The site to be covered on this target, cyclic pyranopterin monophosphate synthase from Entelegynae, is chemically mixed. A helix exposes aromatic and aliphatic side chains, bordered by basic residues and by a loop with accessible backbone groups. A binder has to bury the greasy surface without stranding the polar groups around it.

Target sequence: MHFVYTHGFDWWISIEIQNKSMFHFIPSAKVCHSTILVPSINQNRIAVRAFCTIKSDSEIALTHTNQEGKMKMVDIGSKSPSIRIAEAEARVHLGPVAFELVKQNKIKKGDVLSLANFAGIMAAKRTPDLIPLCHNVQIDHVNLNLTLNSTTQEVIIKSHVKACDKTGVEMEALTSVSIAALTVYDMCKAVSKDITIKSVRLLLKSGGKNDYTRTC

Starting design, a 92-residue minibinder: MVEELLKHLFKYVKSIQESFENGELTEEEILDWLKILIRALNFVADDSDDGDEINDIIDDARELADAAIAGDEDEAKKLFKKILKKIKKLLQ

Here is the predicted structure of the unmutated complex.
Amino acid sequence: MHFVYTHGFDWWISIEIQNKSMFHFIPSAKVCHSTILVPSINQNRIAVRAFCTIKSDSEIALTHTNQEGKMKMVDIGSKSPSIRIAEAEARVHLGPVAFELVKQNKIKKGDVLSLANFAGIMAAKRTPDLIPLCHNVQIDHVNLNLTLNSTTQEVIIKSHVKACDKTGVEMEALTSVSIAALTVYDMCKAVSKDITIKSVRLLLKSGGKNDYTRTC
Amino acid sequence: MVEELLKHLFKYVKSIQESFENGELTEEEILDWLKILIRALNFVADDSDDGDEINDIIDDARELADAAIAGDEDEAKKLFKKILKKIKKLLQ
Repeated sequence: MHFVYTHGFDWWISIEIQNKSMFHFIPSAKVCHSTILVPSINQNRIAVRAFCTIKSDSEIALTHTNQEGKMKMVDIGSKSPSIRIAEAEARVHLGPVAFELVKQNKIKKGDVLSLANFAGIMAAKRTPDLIPLCHNVQIDHVNLNLTLNSTTQEVIIKSHVKACDKTGVEMEALTSVSIAALTVYDMCKAVSKDITIKSVRLLLKSGGKNDYTRTC
Repeated sequence: MVEELLKHLFKYVKSIQESFENGELTEEEILDWLKILIRALNFVADDSDDGDEINDIIDDARELADAAIAGDEDEAKKLFKKILKKIKKLLQ
């Protein structure tokens, strides 16, 4: 798998995984402050190459193999844009003490639900920066709903993402609730070390070839 | 999208104001809060046509940090109200 970035003055870390069972540390002759150590997997060597990069605002995504079995970019030019909707859910178990403090809005770092909501919207917009194979999508709308379940002592986080594009927005919806869940964790961690993100899951996807609605 | 971000940021700032007025925050906690606020406002400013107005709010947040360091509780309360008023104006 190869990642290729169109650059101005950006420095990049390139990771090549060849399914080899070796730990690799790569000393860089031009290291600016970036080094990645990747453990070996099974009998295959994982080669890690680290170098300092000045980030470019240009990106190229590589996803599928061509007829010759080599990786190539997905040709999205053959698809028509359509209205794409996705919804996702995360559940964060807080336990009794953290749950009550969130419910009363008494967490010292501030309103947990509001900041997590902010972070989730931000994450949806930053998804191409975080998920390497995602296309840059112009999101028309992102909304999060965070609710408290007293029975399970959970924060239930739901996202709704809408765009008009040639590719779906399920990753934006999933990334949104994931980062919102991590923000809940971070704001409450001083109160409890047992906070658990119980699930992150897709609820709905529509507007593409194969729609999805979670029934359970 | 900027409106949803500012709405949630408004609620966040209001929660910190309430904790401050109840005497529940130390100077160090207020400064940590202000780092979060300034980061959030910078993100909003990058996506907004209201960049100059948001930068004014960031300046108020820096003045709030100065007031917190000086122990000037009256100035800090004034700056909290000013920040909230400016965010609310952007939501209209």

The binder's first helix runs along the target's Ile121, Phe118 and Leu115 to the Lys109–Asp111 loop. Its second helix also meets Phe118, and reaches Met122, Lys108, Lys125 and Arg126. Every structure and every effect on binding described here is computed, not measured. Substitutions are always in the binder, and each variant is compared with the baseline, the best design so far.

## Variant 1: A40E

Ala40, on the second helix, rests against the target's Phe118. Glutamate here is expected to hurt. It still touches Phe118 and forms a salt bridge with the target's Arg126, but the binder's Ile36 loses Leu115 and its Phe43 loses Phe118. The ion pair probably cannot repay the cost of putting a charge beside the hydrophobic patch.

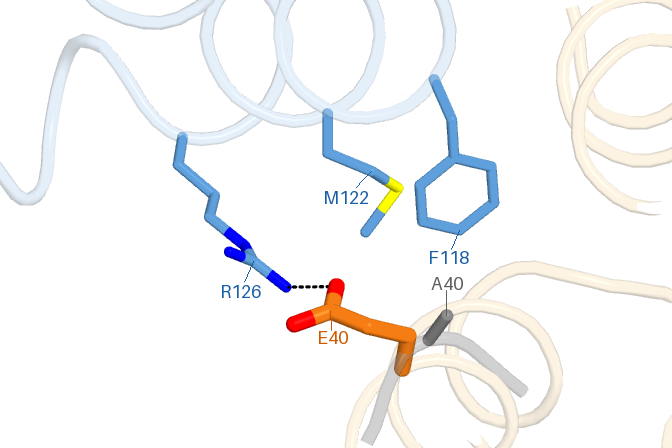
A40E near the target's Phe118, Met122 and Arg126, with the old binder overlaid on the new pose, the old side chain gray, the new one orange and target residues blue. The close-ups each come from a single predicted structure, whose polar contacts are dashed; only those that persist from model to model count as bonds in the text.

## Variant 2: Y12G and E29D

Tyr12 lies across the target's Lys109–Asp111 loop and Leu115, hydrogen-bonding to the Lys109 backbone, while Glu29 pairs with the target's Lys108. The variant ranks far worse, and no reliable pose emerges. Glycine removes a broad ring and tends to weaken helices, and aspartate has less reach than glutamate, so either could contribute.

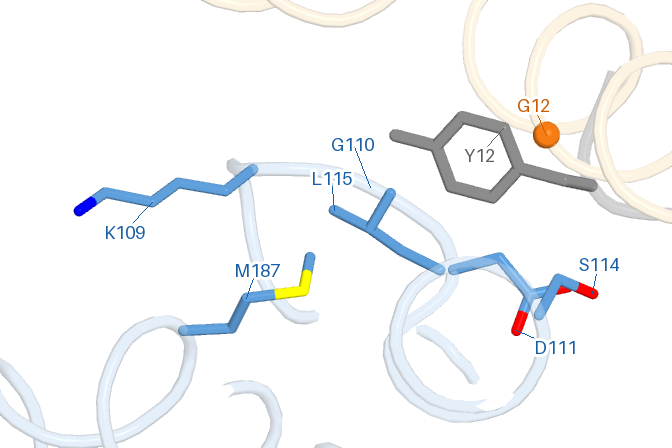
Y12G beside the target's Lys109, Gly110, Asp111 and Leu115.

## Variant 3: S15N and F43Y

Ser15 sits against the target's Gly110 and Asp111, hydrogen-bonding to the Asp111 backbone. Phe43 covers the target's Phe118, Met122 and Arg126. Together these substitutions rank worse. The binder shifts, with Asn15 losing the hydrogen bond and Gly110, and Tyr43 losing Phe118. Both side chains are larger and may fit less snugly, though their effects cannot be separated.

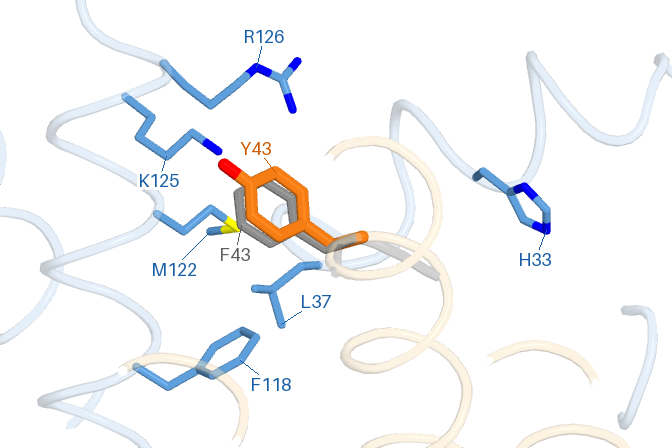
F43Y near the target's Phe118, Met122 and Arg126, with the old binder overlaid on the new pose.

## Variant 4: S15E

Here only Ser15 changes, exchanging the hydroxyl that bonds to the target's Asp111 backbone for a carboxylate. This is expected to hurt badly, and the binder cannot be placed with confidence. A longer, negative side chain probably crowds the loop and repels Asp111.

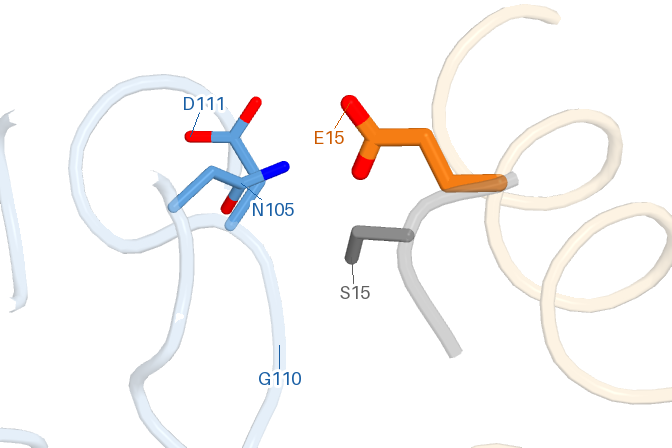
S15E beside the target's Asn105, Gly110 and Asp111.

## Variant 5: F43L

Leucine replaces the Phe43 ring that spans the target's Phe118, Met122 and Arg126. The ranking is essentially unchanged. Leu43 only grazes those residues, while the binder's Leu5 picks up Met122. A smaller hydrophobe seems tolerable here, but the starting design remains the baseline.

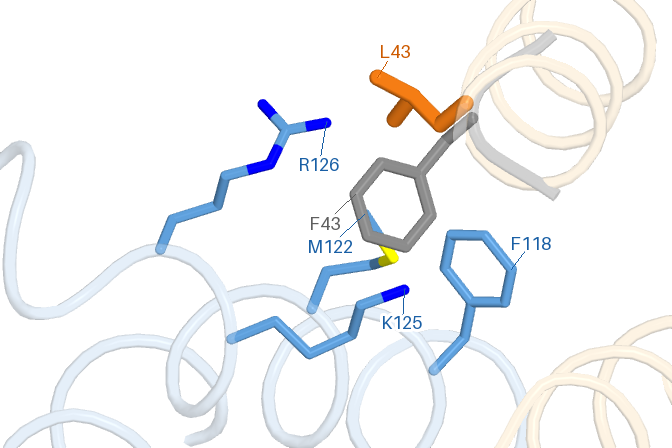
F43L facing the target's Phe118, Met122, Lys125 and Arg126.

## Variant 6: S15Y and A40L

Two small residues grow: Ser15, at the target's Gly110 and Asp111, and Ala40, at its Phe118. The result ranks far worse. Leu40 stays on Phe118, and Tyr15 hydrogen-bonds to the backbone of the target's Asn105 and Ile107. However, the pose moves, and the binder's Tyr12 loses its hydrogen bond and its hold on Gly110 and Asp111. The new ring may be displacing its neighbor, although this pair alone cannot establish that.

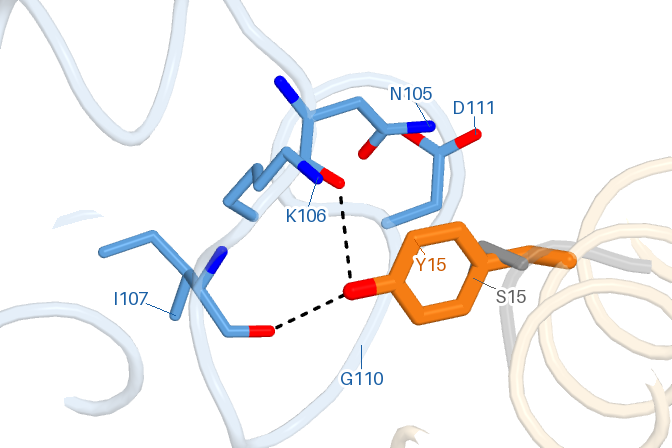
S15Y near the target's Asn105, Ile107, Gly110 and Asp111.

## Variant 7: L5M

Leu5, early in the first helix, lies on the target's Phe118 and Ile121. Methionine is expected to help, and L5M enters the baseline. Met5 touches the same residues, and the binder's Phe43 actually loses Phe118, so the contacts do not explain the gain. An unbranched, flexible chain may simply settle better on this surface.

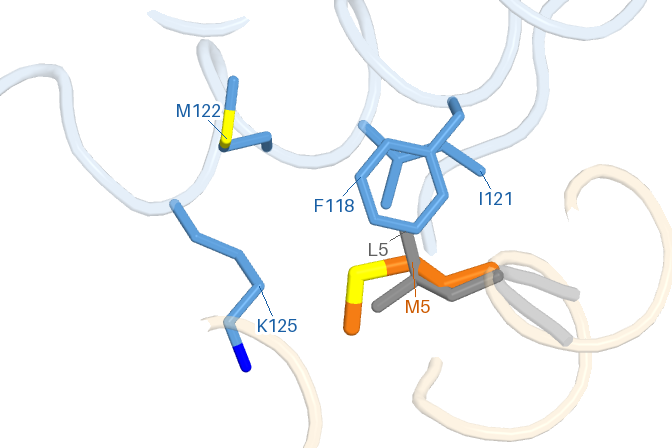
L5M against the target's Phe118, Ile121 and Met122.

## Variant 8: L9A and D46F

Leu9 leans on the target's Phe118, whereas Asp46 has no persistent partner on the target. This combination ranks far worse. Ala9 no longer holds Phe118, and in a shifted pose Phe46 meets the target's Ala29 and Lys30, outside the original site. Lost central packing and a competing hydrophobic contact are both plausible causes.

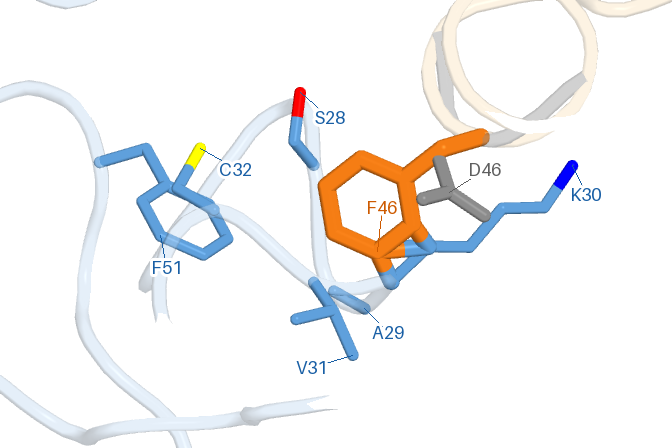
D46F near the target's Ala29 and Lys30, with the old binder overlaid on the new pose.

## Variant 9: M1L and I16F

In the current baseline, Met1 touches the target's Ile121, Lys125, Ile139 and Val142, and Ile16 skims its Lys109 and Gly110. The pair is expected to hurt. Leu1 loses Ile139, and Phe16 finds no lasting contact. The binder's Trp33 gains a hydrogen bond to the Lys108 backbone, but its Ser15 loses the one to Asp111. Shorter reach at one end or extra bulk by the loop could be responsible.

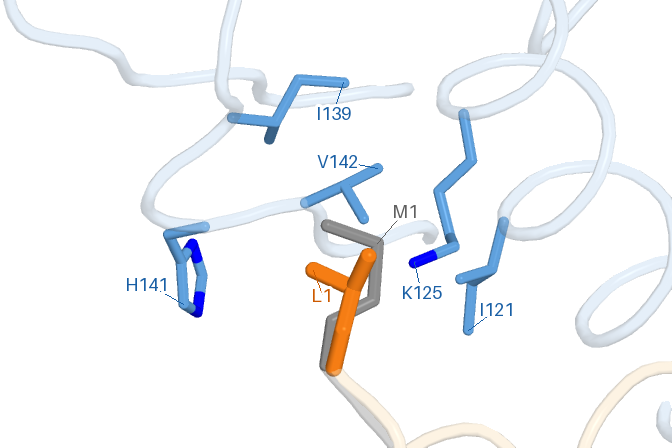
M1L near the target's Ile121, Lys125, Ile139 and Val142.

## Variant 10: I16V and L25M

Both positions are peripheral, with Ile16 brushing the target's Lys109 and Gly110, and Leu25 its Lys108. The variant ranks about level with the baseline and is not kept. The pose shifts, Val16 still brushes the loop, and Met25 has no steady partner. Such marginal contacts probably contribute little.

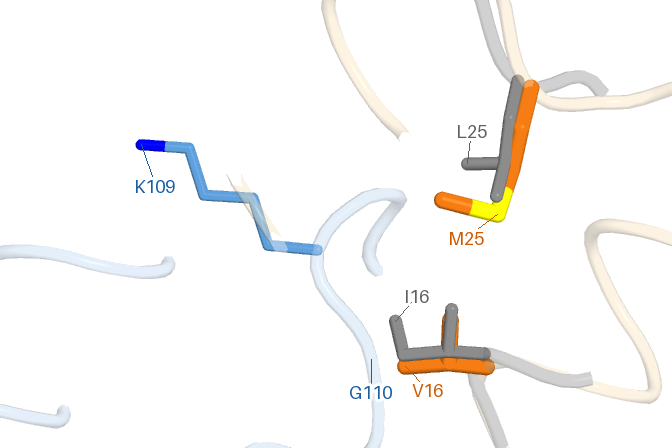
I16V and L25M, shown with the target's Lys109 and Gly110 and the old binder overlaid on the new pose.

## Variant 11: L9N

Asparagine replaces Leu9, which presses against the target's Phe118. On its own, this substitution is expected to hurt severely, leaving no trustworthy pose. An amide is similar to leucine in size but costly to bury against a ring. Together with the L9A variant, this suggests that position 9 needs a substantial hydrophobe.

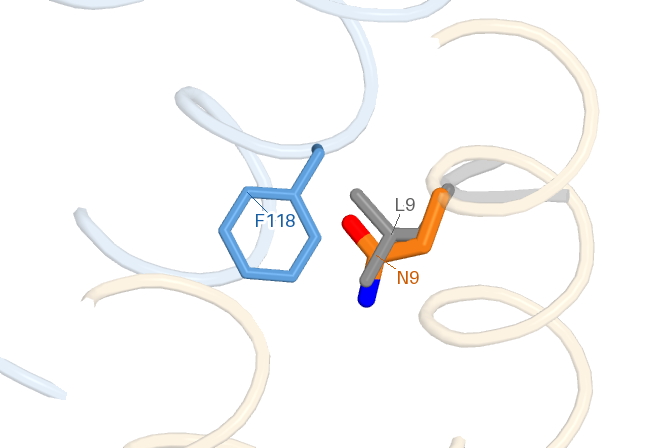
L9N opposite the target's Phe118.

## Variant 12: Y12F and I36M

Tyr12 covers the target's loop and Leu115, with its hydroxyl bonded to the Lys109 backbone, and Ile36 also touches Leu115. The ranking hardly moves, so the baseline stands. Phe12 loses Lys109 but keeps Gly110, Asp111 and Leu115, while Met36 stays on Leu115. The ring appears to matter more than the hydroxyl, unless Met36 is masking a loss.

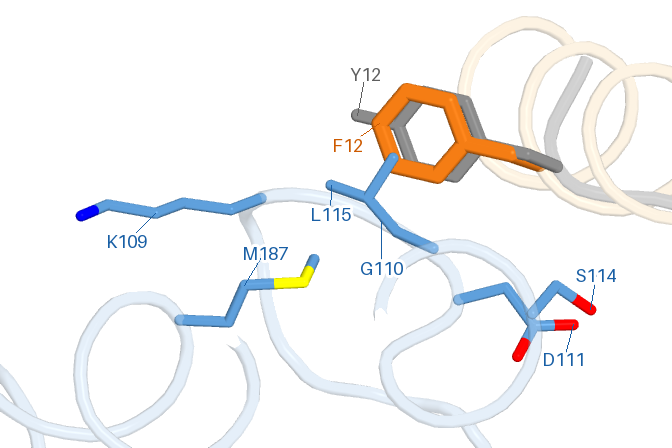
Y12F over the target's Lys109, Gly110, Asp111 and Leu115.

## Variant 13: Y12W

Tryptophan now takes the place of Tyr12, over the target's loop and Leu115 and within bonding distance of the Lys109 backbone. It ranks better and joins Met5 in the baseline. Trp12 retains that hydrogen bond and contacts Gly110, Asp111 and Leu115. The binder's His8 gains the target's Ser114 and its Ser15 gains Gly110, although Ile36 lets go of Leu115. The indole likely suits this spot by offering both a wider flat face and an NH donor.

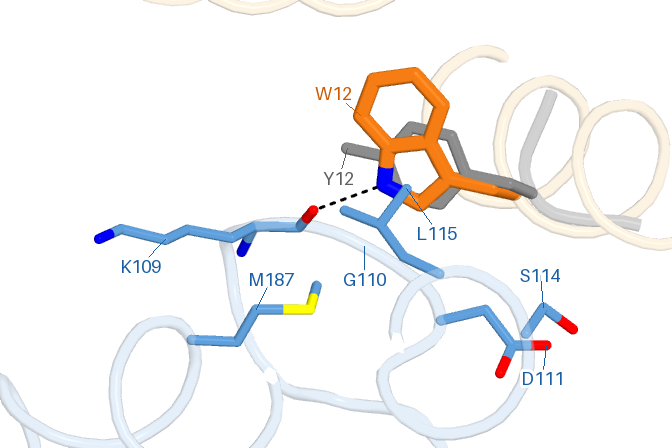
Y12W over the target's Lys109, Gly110, Asp111, Ser114 and Leu115.

## Variant 14: A40V and F43Q

Ala40 touches the target's Phe118, and Phe43 now lies against its Met122, Lys125 and Arg126. Changing both ranks worse. Val40 keeps Phe118, but Gln43 retains only Met122, and the binder's Leu9 slips off Phe118. Glutamine may be too polar here, or the β-branched valine may sit awkwardly in the helix.

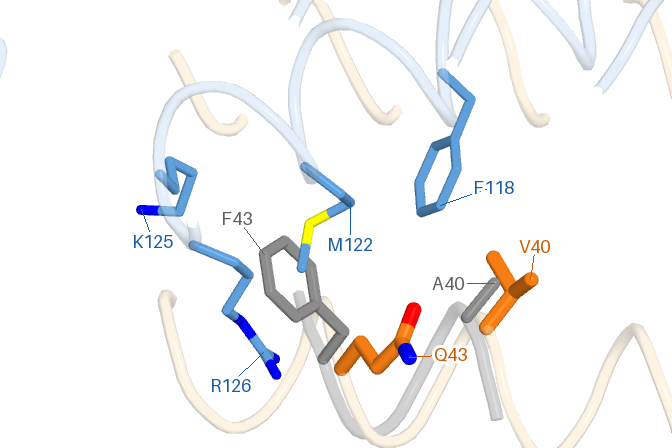
F43Q and A40V near the target's Phe118, Met122, Lys125 and Arg126.

## Variant 15: W12M

Trp12 bonds to the target's Lys109 backbone and covers Gly110, Asp111 and Leu115. With methionine there, the design ranks far worse. Met12 reaches only Leu115 and abandons the loop. Since phenylalanine was tolerated without a hydrogen bond, the missing aromatic face is the likelier problem.

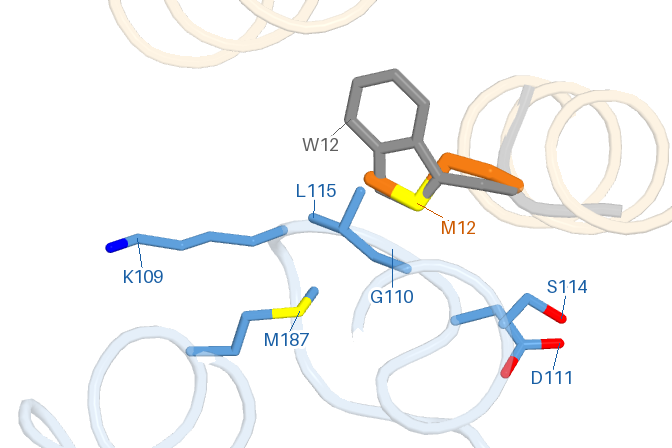
W12M near the target's Lys109, Gly110, Asp111 and Leu115.

## Variant 16: A40L and D47E

Ala40 meets the target's Phe118, and Asp47 forms a salt bridge with its Lys125. Lengthening both is expected to help, and both are carried forward. Leu40 and Glu47 keep the same partners, and the binder's Phe43 returns to Phe118. Leucine may fill space around that ring, and glutamate may reach the lysine more comfortably, but neither can be credited alone. The result also points to S15Y as the likelier source of trouble in variant 6, albeit on a different baseline.

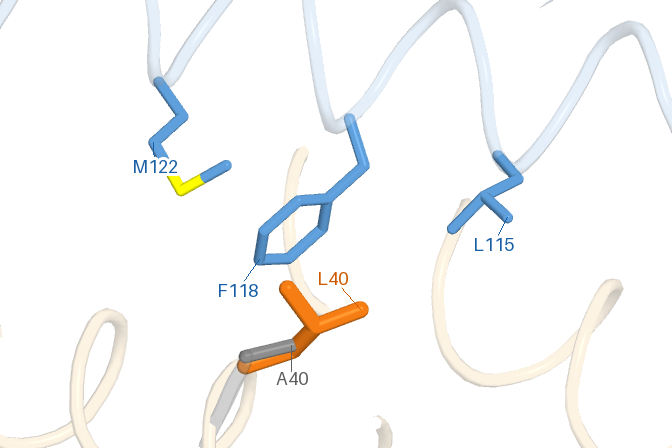
A40L beside the target's Leu115, Phe118 and Met122.

## What this target wants

The best design overall carries L5M, Y12W, A40L and D47E. It ranks far better than the start, and its interface is predicted with confidence.

Final sequence: MVEEMLKHLFKWVKSIQESFENGELTEEEILDWLKILIRLLNFVADESDDGDEINDIIDDARELADAAIAGDEDEAKKLFKKILKKIKKLLQ

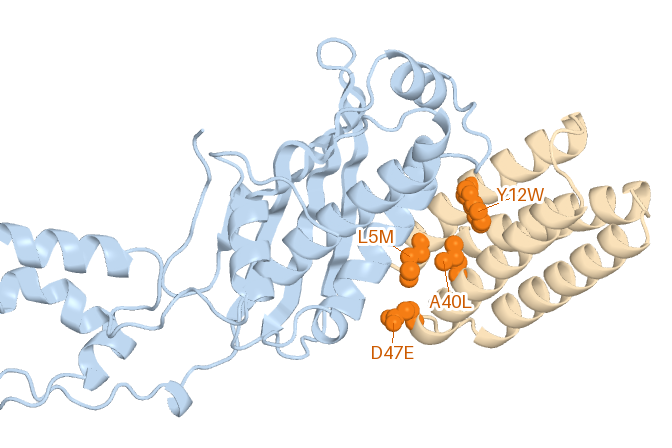
The final complex, with the target pale blue, the binder pale orange and the side chains that differ from the start as orange spheres.

The predictions favor a hydrophobic collar around the target's Phe118, built from the binder's Met5, Leu9, Leu40, Phe43 and Val44. Position 9 looks especially dependent on a sizeable nonpolar side chain, while position 43 accepts leucine as well as phenylalanine. At the target's Lys109–Asp111 loop, they favor an aromatic residue at binder position 12, with tryptophan the best tried, and a small serine at 15 bonding to the backbone.

Around the rim, the model keeps the binder's Met1 on Ile121 and Val142, His8 bonded to Asn117, and Glu29 and Glu47 paired with Lys108 and Lys125, though none of these was changed in isolation. The predictions argue against polar or charged side chains facing Phe118, bulk or negative charge at position 15, and removing the ring at 12. A new salt bridge or hydrogen bond is not expected to help when it comes at the expense of this central packing.